The surface of uracil-DNA glycosylase covered by this antibody Fv combines a lysine-rich loop near the start of the target sequence with neighbouring helices and loops that carry hydrophobic and acidic side chains. All structures and effects on binding described here come from computation rather than experiment.

Target sequence: MIDYKHKKCKWFPVCPMKFYREQGKIDESWIQQYCFGNWTACVRYQKEEAGIYHPDNMMPDGHINSKLK

Starting Fv: VH: EVQLLESGGGLVQPGGSLRLSCAASGFTFSHYYMSWVRQAPGKGLEWVSSIAPGGGITYYADSVKGRFTISRDNSKNTLYLQMNSLRAEDTAVYYCARVVSRSGAPPDGRNVWGQGTTVTVSS VL: QAVLTQPASLSASPGASASLTCTLRSGINVGDELIYWYQQKPGSPPQYLLRYYTDSDKQQGSGVPSRFSGSKDASANAGILLISGLQSEDEADYYCMIHYGTGQVFGGGTKLTVL

Folding the sequences together gives this model.
């Protein structure tokens, strides 16, 4: 099996950021900068890989957006 | 130790309603995505619905959208599925599961499914 | 066209290996997908076995023997569950799953018989 290079976050299909973007609740720039860009720097990705709980409204830079549910 | 216990299944006529409950214990319920997965007699697994830890993000299979509502009460460690406008094709065993959803596999690697509750939709 | 296709049945001898396939629909690239595998024995709920993304990014379920492993066949656009050293207790139904759209999709399942 050839190990493929991945251009986007493997968790994007199930990430709350996808859900919020589709509802127009967050700027597309979050997705482009992290999910489709530097996904290894995403705090959501880092916590997911470490098995550490993180709330759905934690943004890729680690801050909690209290306006999201 | 980790347990999920479904209840609320039964026999109902087409067009009827049922509310399923799933009591969770042995883990921090409020930290996990929870799902309902069903299995019709002699058939494979079909995902029905999932709900995020906070309860504000819900997902539904196309076959149940508009008829089923997933919810949770984190203070009672309980997951719910309100099923309205039931059809014969909804007949299945319904499993409550801490299944792989948003976060991938369960944090401790343990698979947690309940034993299921049977819903039969028949005239 | 089904999103995931699994053969309905497969037979193999004790001690041999079984290779269970999970073929993704055209338009979905297996290289981009996390492939999850579940085992279900008669009368019991399903149990998580493992997930596979790459050889360096995979997870074995708690208590799942190392003779269960995942891989992908890019030319067939398929996820693979390999069970080596088959034992009689491996006789079960096996389901693959991926995240697709806003939810999850299971394959139709493969009944593995250990003869």
């Amino acid at each position: 099996m050839i190990d493929y290079k991945h251009k986007k976050c493997k968790w994007f299909p199930v990430c709350p950021m996808k859900f919020y973007r589709e509802q127009g609740k967050i700027d597309e720039s979050w997705i482009q900068q992290y999910c489709f860009g530097n996904w290894t720097a995403c705090v959501r990705y880092q916590k997911e890989e470490a098995g550490i709980y993180h709330p759905d409204n934690m943004m890729p830079d680690g801050h909690i957006n209290s306006k999201l549910k | 130790e980790v347990q999920l216990l479904e209840s609320g299944g039964g026999l109902v006529q087409p067009g009827g309603s049922l509310r399923l409950s799933c009591a969770a214990s042995g883990f921090t319920f409020s930290h996990y995505y929870m799902s309902w997965v069903r299995q019709a007699p002699g058939k494979g697994l079909e995902w029905v619905s999932s709900i995020a830890p906070g309860g504000g993000i819900t997902y539904y299979a196309d076959s149940v959208k508009g008829r089923f509502t997933i919810s949770r009460d984190n203070s009672k460690n309980t997951l719910y599925l309100q099923m309205n406008s039931l059809r014969a094709e909804d007949t299945a065993v319904y499993y409550c599961a801490r299944v792989v959803s948003r976060s991938g596999a369960p944090p401790d690697g343990r698979n947690v499914w309940g034993q299921g509750t049977t819903v039969t939709v028949s005239s | 066209q089904a999103v995931l296709t699994q053969p309905a049945s497969l037979s193999a001898s004790p001690g041999a290996s079984a290779s269970l396939t999970c073929t993704l629909r055209s338009g979905i690239n297996v290289g981009d997908e996390l492939i999850y595998w579940y085992q279900q024995k008669p009368g019991s709920p399903p149990q998580y076995l493992l997930r596979y993304y790459t050889d360096s990014d995979k997870q074995q379920g708690s208590g799942v023997p190392s003779r269960f492993s995942g891989s992908k066949d890019a030319s067939a656009n398929a996820g693979i569950l390999l069970i080596s050293g088959l034992q009689s207790e491996d006789e079960a139904d096996y389901y693959c799953m991926i995240h697709y759209g806003t939810g999850q999709v299971f394959g139709g399942g493969t009944k593995l018989t250990v003869l």

Antibody residues are marked HC (heavy chain) or LC (light chain) and numbered sequentially along each chain; unmarked residues belong to the target. Each candidate is compared with the template, the best design up to that point.

The first candidate changes LC Asp57 to Tyr in CDR-L2, and predicted affinity falls sharply. The aspartate forms a salt bridge with Lys10, despite lying near the like-charged Glu49. The variant cannot be placed reliably on the target, so loss of that bridge is only a plausible cause.

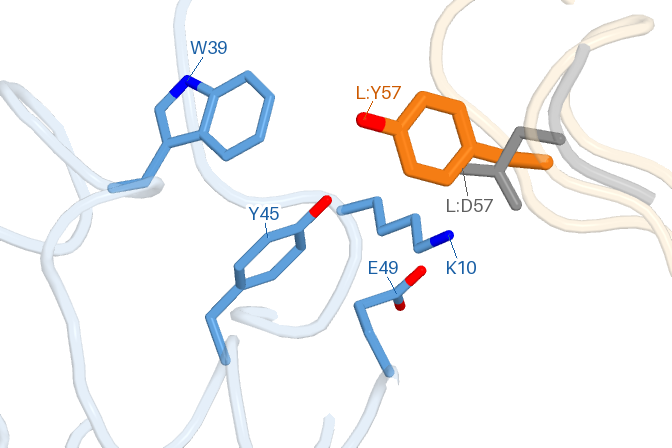
LC Asp57 to Tyr, overlaid on the template's pose near Lys10 and Glu49, with the old side chain gray, the new one orange and target residues blue. Only one of the repeated predictions is pictured each time, with dashes for its possible hydrogen bonds; some don't hold up in repeat predictions, and the text doesn't count them.

Replacement of HC Ala52 to Pro in CDR-H2 is predicted to diminish binding. Both residues only graze Asp56. HC Gly104 gains a backbone hydrogen bond with Tyr53 while HC Ile57 loses contact with Asp56, an exchange that does not clearly explain the decline.

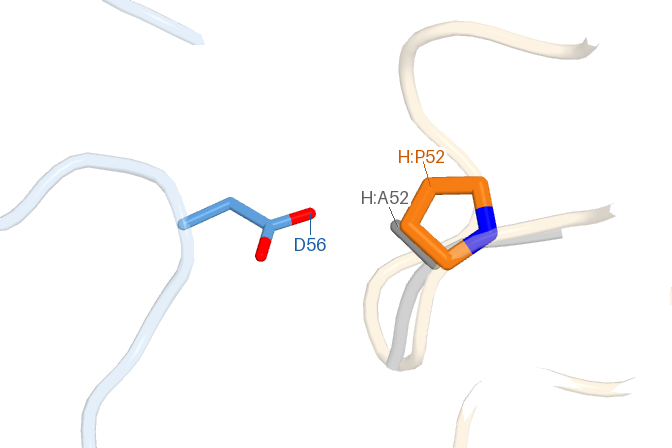
HC Ala52 to Pro, beside Asp56.

In CDR-L2, LC Tyr53 to Phe is predicted to be neutral. Removing the hydroxyl costs the hydrogen bond and packing with His6, but the ring still rests against Lys10. The His6 contact appears dispensable here, and the template is unchanged.

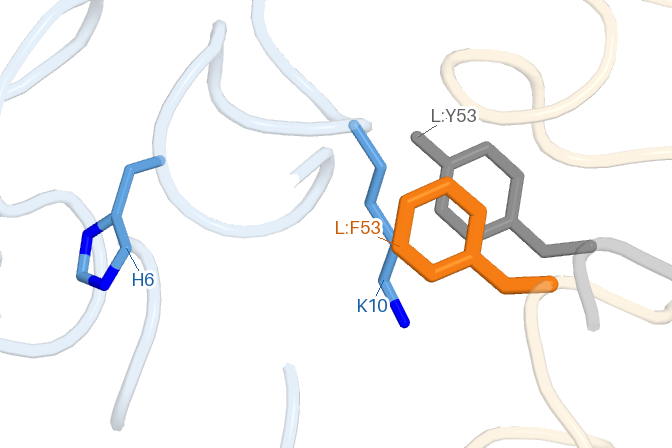
LC Tyr53 to Phe, with His6 and Lys10.

With LC Leu34 to Gln in CDR-L1, predicted affinity rises. Glutamine keeps leucine's contacts with Lys10 and Trp11 and adds a hydrogen bond to the Lys10 backbone. Its amide probably supplies a polar anchor without sacrificing packing. This candidate becomes the template.

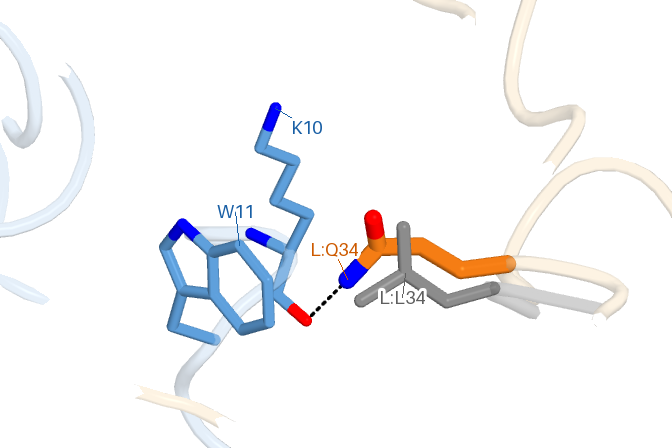
LC Leu34 to Gln, with Lys10 and Trp11.

The candidate carrying HC Ala52 to Tyr is superior by the score. Where alanine scarcely reaches Asp56, tyrosine lies against Val14 and Pro16 and hydrogen-bonds to the Val14 backbone, apparently filling unused space. HC Tyr59 also gains a hydrogen bond to Glu22. The replacement is carried forward.

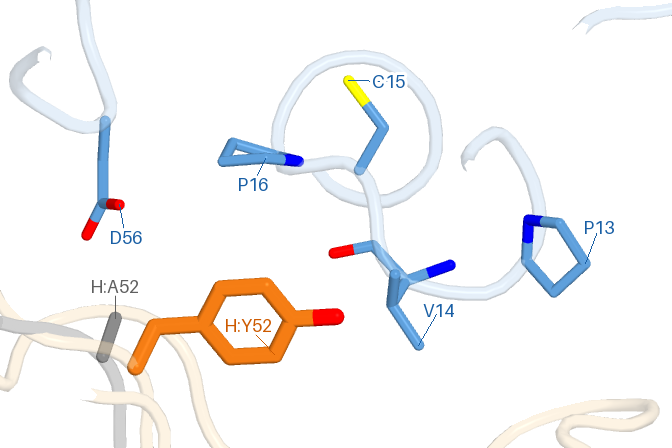
HC Ala52 to Tyr, with Val14, Pro16 and Asp56.

Changing LC Gln34 to Tyr is predicted to be strongly deleterious. The ring still meets Lys10 and Trp11, but the backbone hydrogen bond disappears. Packing alone seems insufficient, even though the like charges of framework residue LC Arg51 and Lys10 are no longer close.

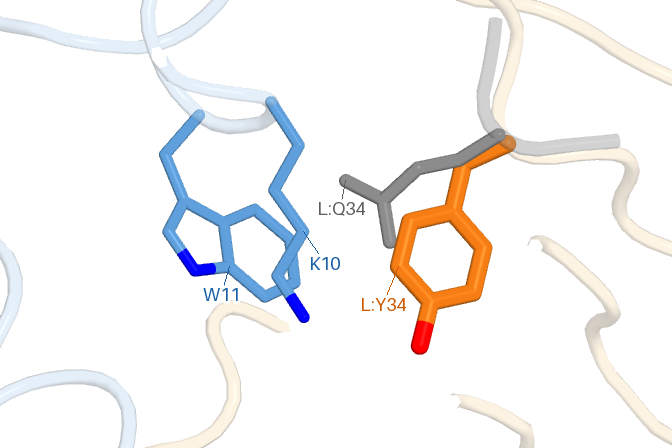
LC Gln34 to Tyr, against Lys10 and Trp11.

In CDR-H2, HC Ile57 to Leu leaves predicted affinity essentially unchanged. Isoleucine contacts Pro16, Phe19, Tyr20 and Asp56, whereas leucine keeps only Pro16 and Tyr20. HC Tyr59 loses its bond to Glu22, but HC Tyr52 picks up Phe19, perhaps compensating. The template retains isoleucine.

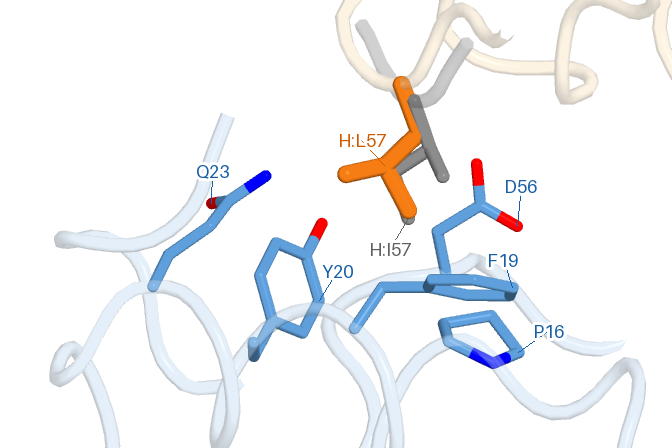
HC Ile57 to Leu, among Pro16, Phe19, Tyr20 and Asp56.

For LC Gln34 to Ser, predicted affinity decreases. Serine is probably too short to reach Lys10 and Trp11, since it makes no persistent contact with the target. The backbone of LC Gly31 also loses a hydrogen bond to His6.

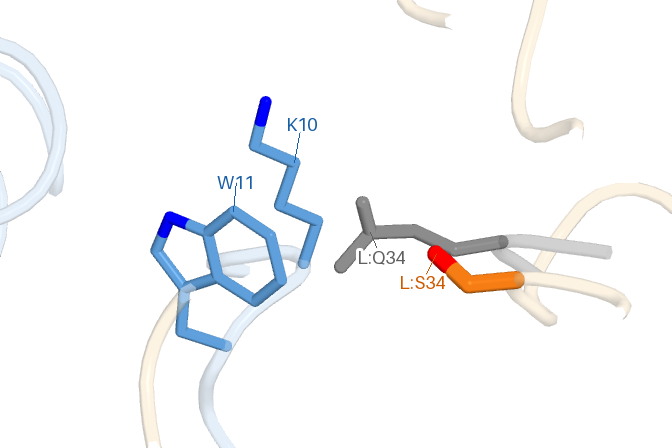
LC Gln34 to Ser, with Lys10 and Trp11.

LC Asp57 to Tyr, now made in the current template, is predicted to diminish binding greatly. The tyrosine lies against Trp39, the Lys10 salt bridge is gone, and LC Gln34 loses its bond to the Lys10 backbone. New light-chain contacts with His6, Lys8 and Trp11 evidently do not compensate.

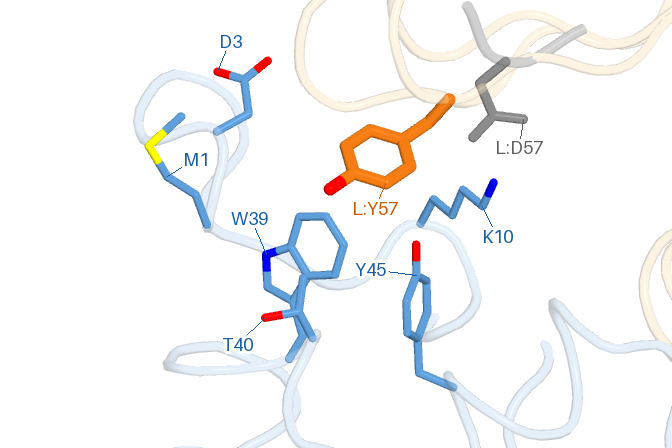
LC Asp57 to Tyr, with Lys10, Trp39 and Tyr45.

The candidate with HC Ile57 to Phe is inferior by the score. Phenylalanine keeps all of isoleucine's partners, while HC Tyr52 gains Phe19 and HC Tyr59 loses its Glu22 bond. The same neighbouring shifts accompany the neutral leucine, so the contacts leave the decline unexplained; the bulkier ring may fit less well.

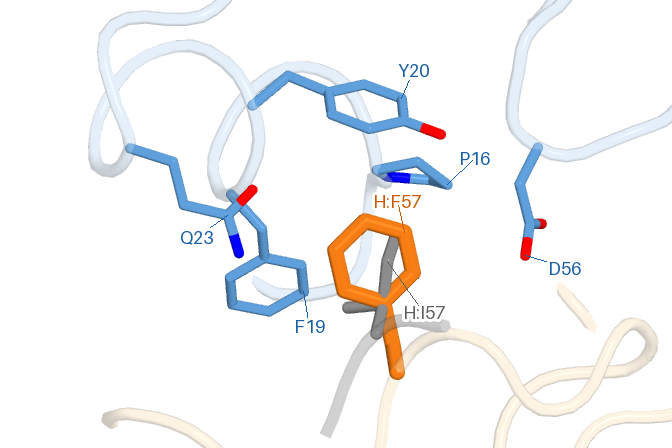
HC Ile57 to Phe, among Pro16, Phe19, Tyr20 and Asp56.

With LC Gln34 to Asp, predicted affinity falls steeply. The shorter, charged side chain only brushes Lys10 and Trp11 and lacks glutamine's backbone hydrogen bond. The bond from HC Tyr59 to Glu22 is also lost. Negative charge near a lysine is apparently no substitute for the amide and its reach.

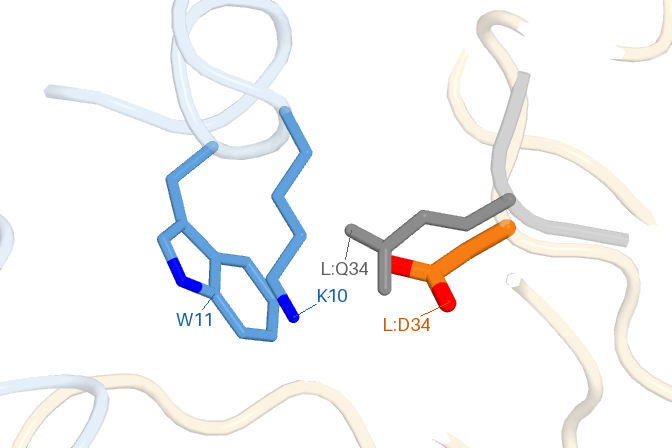
LC Gln34 to Asp, near Lys10 and Trp11.

In CDR-H3, HC Asp108 to Thr is predicted to boost binding. Neither residue engages the target consistently, so direct contacts offer no explanation. An effect on loop conformation or overall charge is possible. Threonine joins the template.

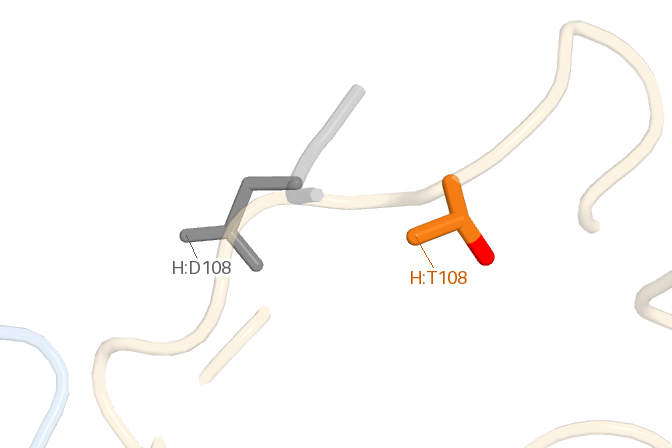
HC Asp108 to Thr, with the earlier binder overlaid on the new pose and no target residue near enough to draw.

LC Asn29 to Ser, in CDR-L1, is about level with the template by the score. Asparagine touches and hydrogen-bonds to Tyr4, while serine holds no lasting contact, suggesting that this interaction contributes little. The replacement is not adopted.

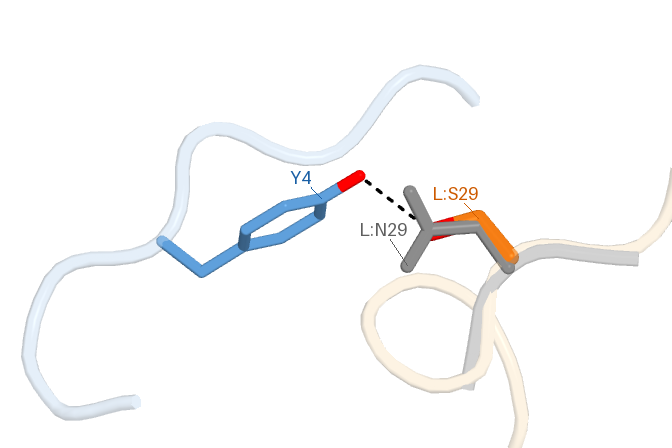
LC Asn29 to Ser, beside Tyr4.

Changing LC Tyr53 to Gln decreases predicted affinity markedly. Glutamine preserves the hydrogen bond to His6 and the contacts with His6 and Lys10, yet LC Gly31 and LC Gln34 lose their hydrogen bonds to those residues. Because phenylalanine is tolerated, the aromatic ring probably matters more than the polar group, perhaps by keeping the target loop positioned against CDR-L1.

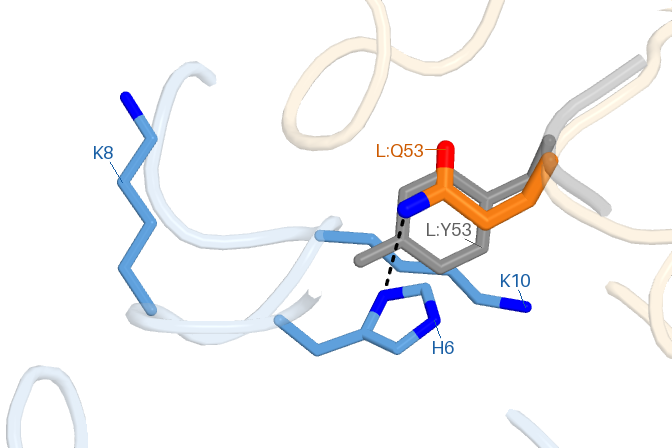
LC Tyr53 to Gln, with His6, Lys8 and Lys10.

HC Ile57 to Asn is predicted to be highly deleterious. Hydrogen bonds to Tyr20 and Asp56 replace the packing across Pro16, Phe19, Tyr20 and Asp56, and HC Tyr59 loses its Glu22 bond. Since the leucine candidate gives up that bond without penalty, the loss of hydrophobic contact is the likelier cause.

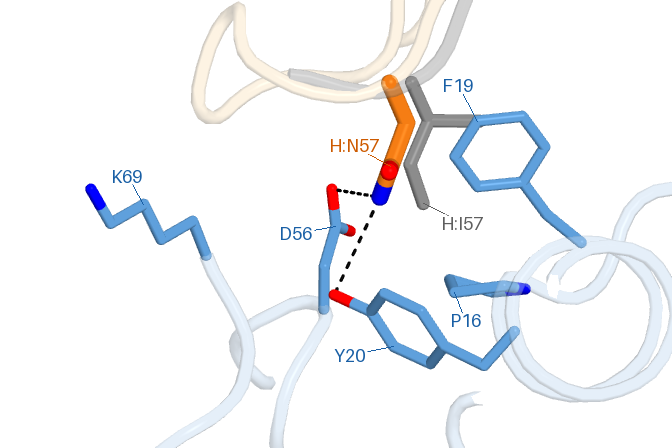
HC Ile57 to Asn, among Pro16, Phe19, Tyr20 and Asp56.

The candidate bearing LC Asp57 to Trp is far inferior by the score. Tryptophan stays against Lys10 and hydrogen-bonds to Glu49, and HC Ser103 gains contact with Tyr53. As with tyrosine, however, the salt bridge and the LC Gln34 bond to the Lys10 backbone both vanish. These losses seem to outweigh relief of the repulsion near Glu49 and between LC Arg51 and Lys10.

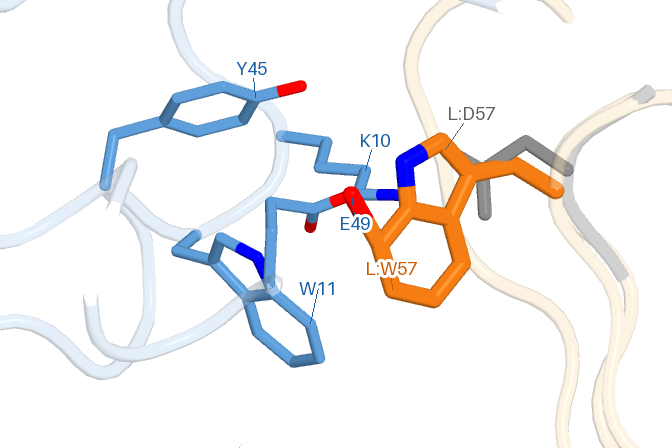
LC Asp57 to Trp, with Lys10, Trp11 and Glu49.

For LC Gln34 to Thr, predicted affinity falls substantially. Like serine, threonine fails to sustain glutamine's packing or hydrogen bond, probably for lack of length. Separation of LC Arg51 from Lys10 does not rescue it, and the contacts do not show why it fares worse than serine.

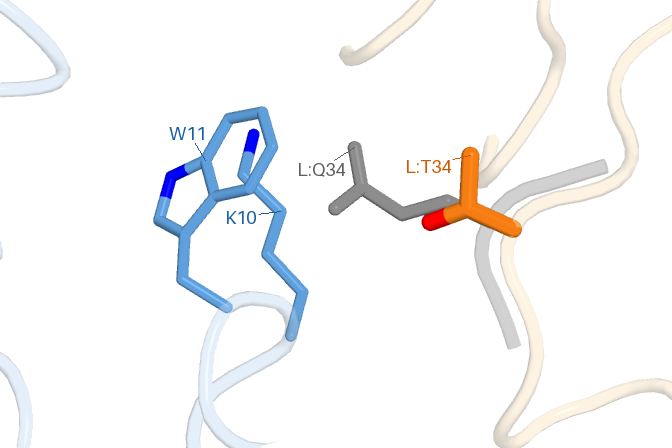
LC Gln34 to Thr, with Lys10 and Trp11.

HC Tyr52 to Leu is predicted to diminish binding severely. Leucine retains Pro16 and reaches Phe19, but gives up Val14, Asp56 and the hydrogen bond to the Val14 backbone. Together with the alanine and proline results, this suggests that the site favors a long aromatic side chain with a polar tip.

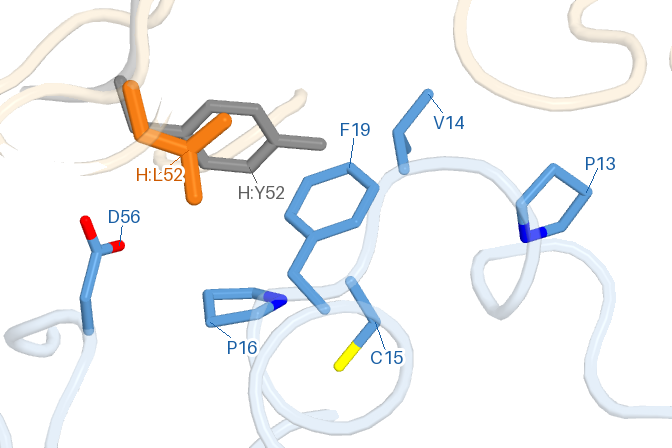
HC Tyr52 to Leu, with Val14, Pro16, Phe19 and Asp56.

The best design overall combines LC Leu34 to Gln, HC Ala52 to Tyr and HC Asp108 to Thr. It is far superior to the starting Fv by the score, and its interface is modelled with confidence.

Final Fv: VH: EVQLLESGGGLVQPGGSLRLSCAASGFTFSHYYMSWVRQAPGKGLEWVSSIYPGGGITYYADSVKGRFTISRDNSKNTLYLQMNSLRAEDTAVYYCARVVSRSGAPPTGRNVWGQGTTVTVSS VL: QAVLTQPASLSASPGASASLTCTLRSGINVGDEQIYWYQQKPGSPPQYLLRYYTDSDKQQGSGVPSRFSGSKDASANAGILLISGLQSEDEADYYCMIHYGTGQVFGGGTKLTVL

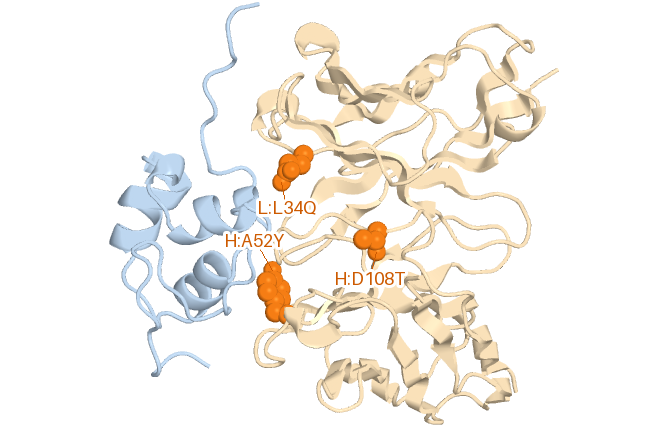
The final complex, with the target pale blue, the binder pale orange and side chains that differ from the start as orange spheres.

The predictions favor a binder that holds two neighbouring patches. Around Lys10, they favor aspartate at LC 57 for the salt bridge, an aromatic ring at LC 53, and glutamine at LC 34, which reaches the backbone while touching Trp11. Across Val14, Pro16, Phe19 and Tyr20, they favor tyrosine at HC 52, again pairing packing with a backbone hydrogen bond, and isoleucine or leucine at HC 57. Threonine is preferred to aspartate at HC 108, apparently indirectly.

The same predictions argue against large aromatics at LC 57, short side chains or tyrosine at LC 34, glutamine at LC 53, proline or leucine at HC 52, and asparagine or phenylalanine at HC 57. On this surface, a new hydrogen bond is expected to help when it adds to existing packing, but not when it displaces hydrophobic contact or the Lys10 salt bridge.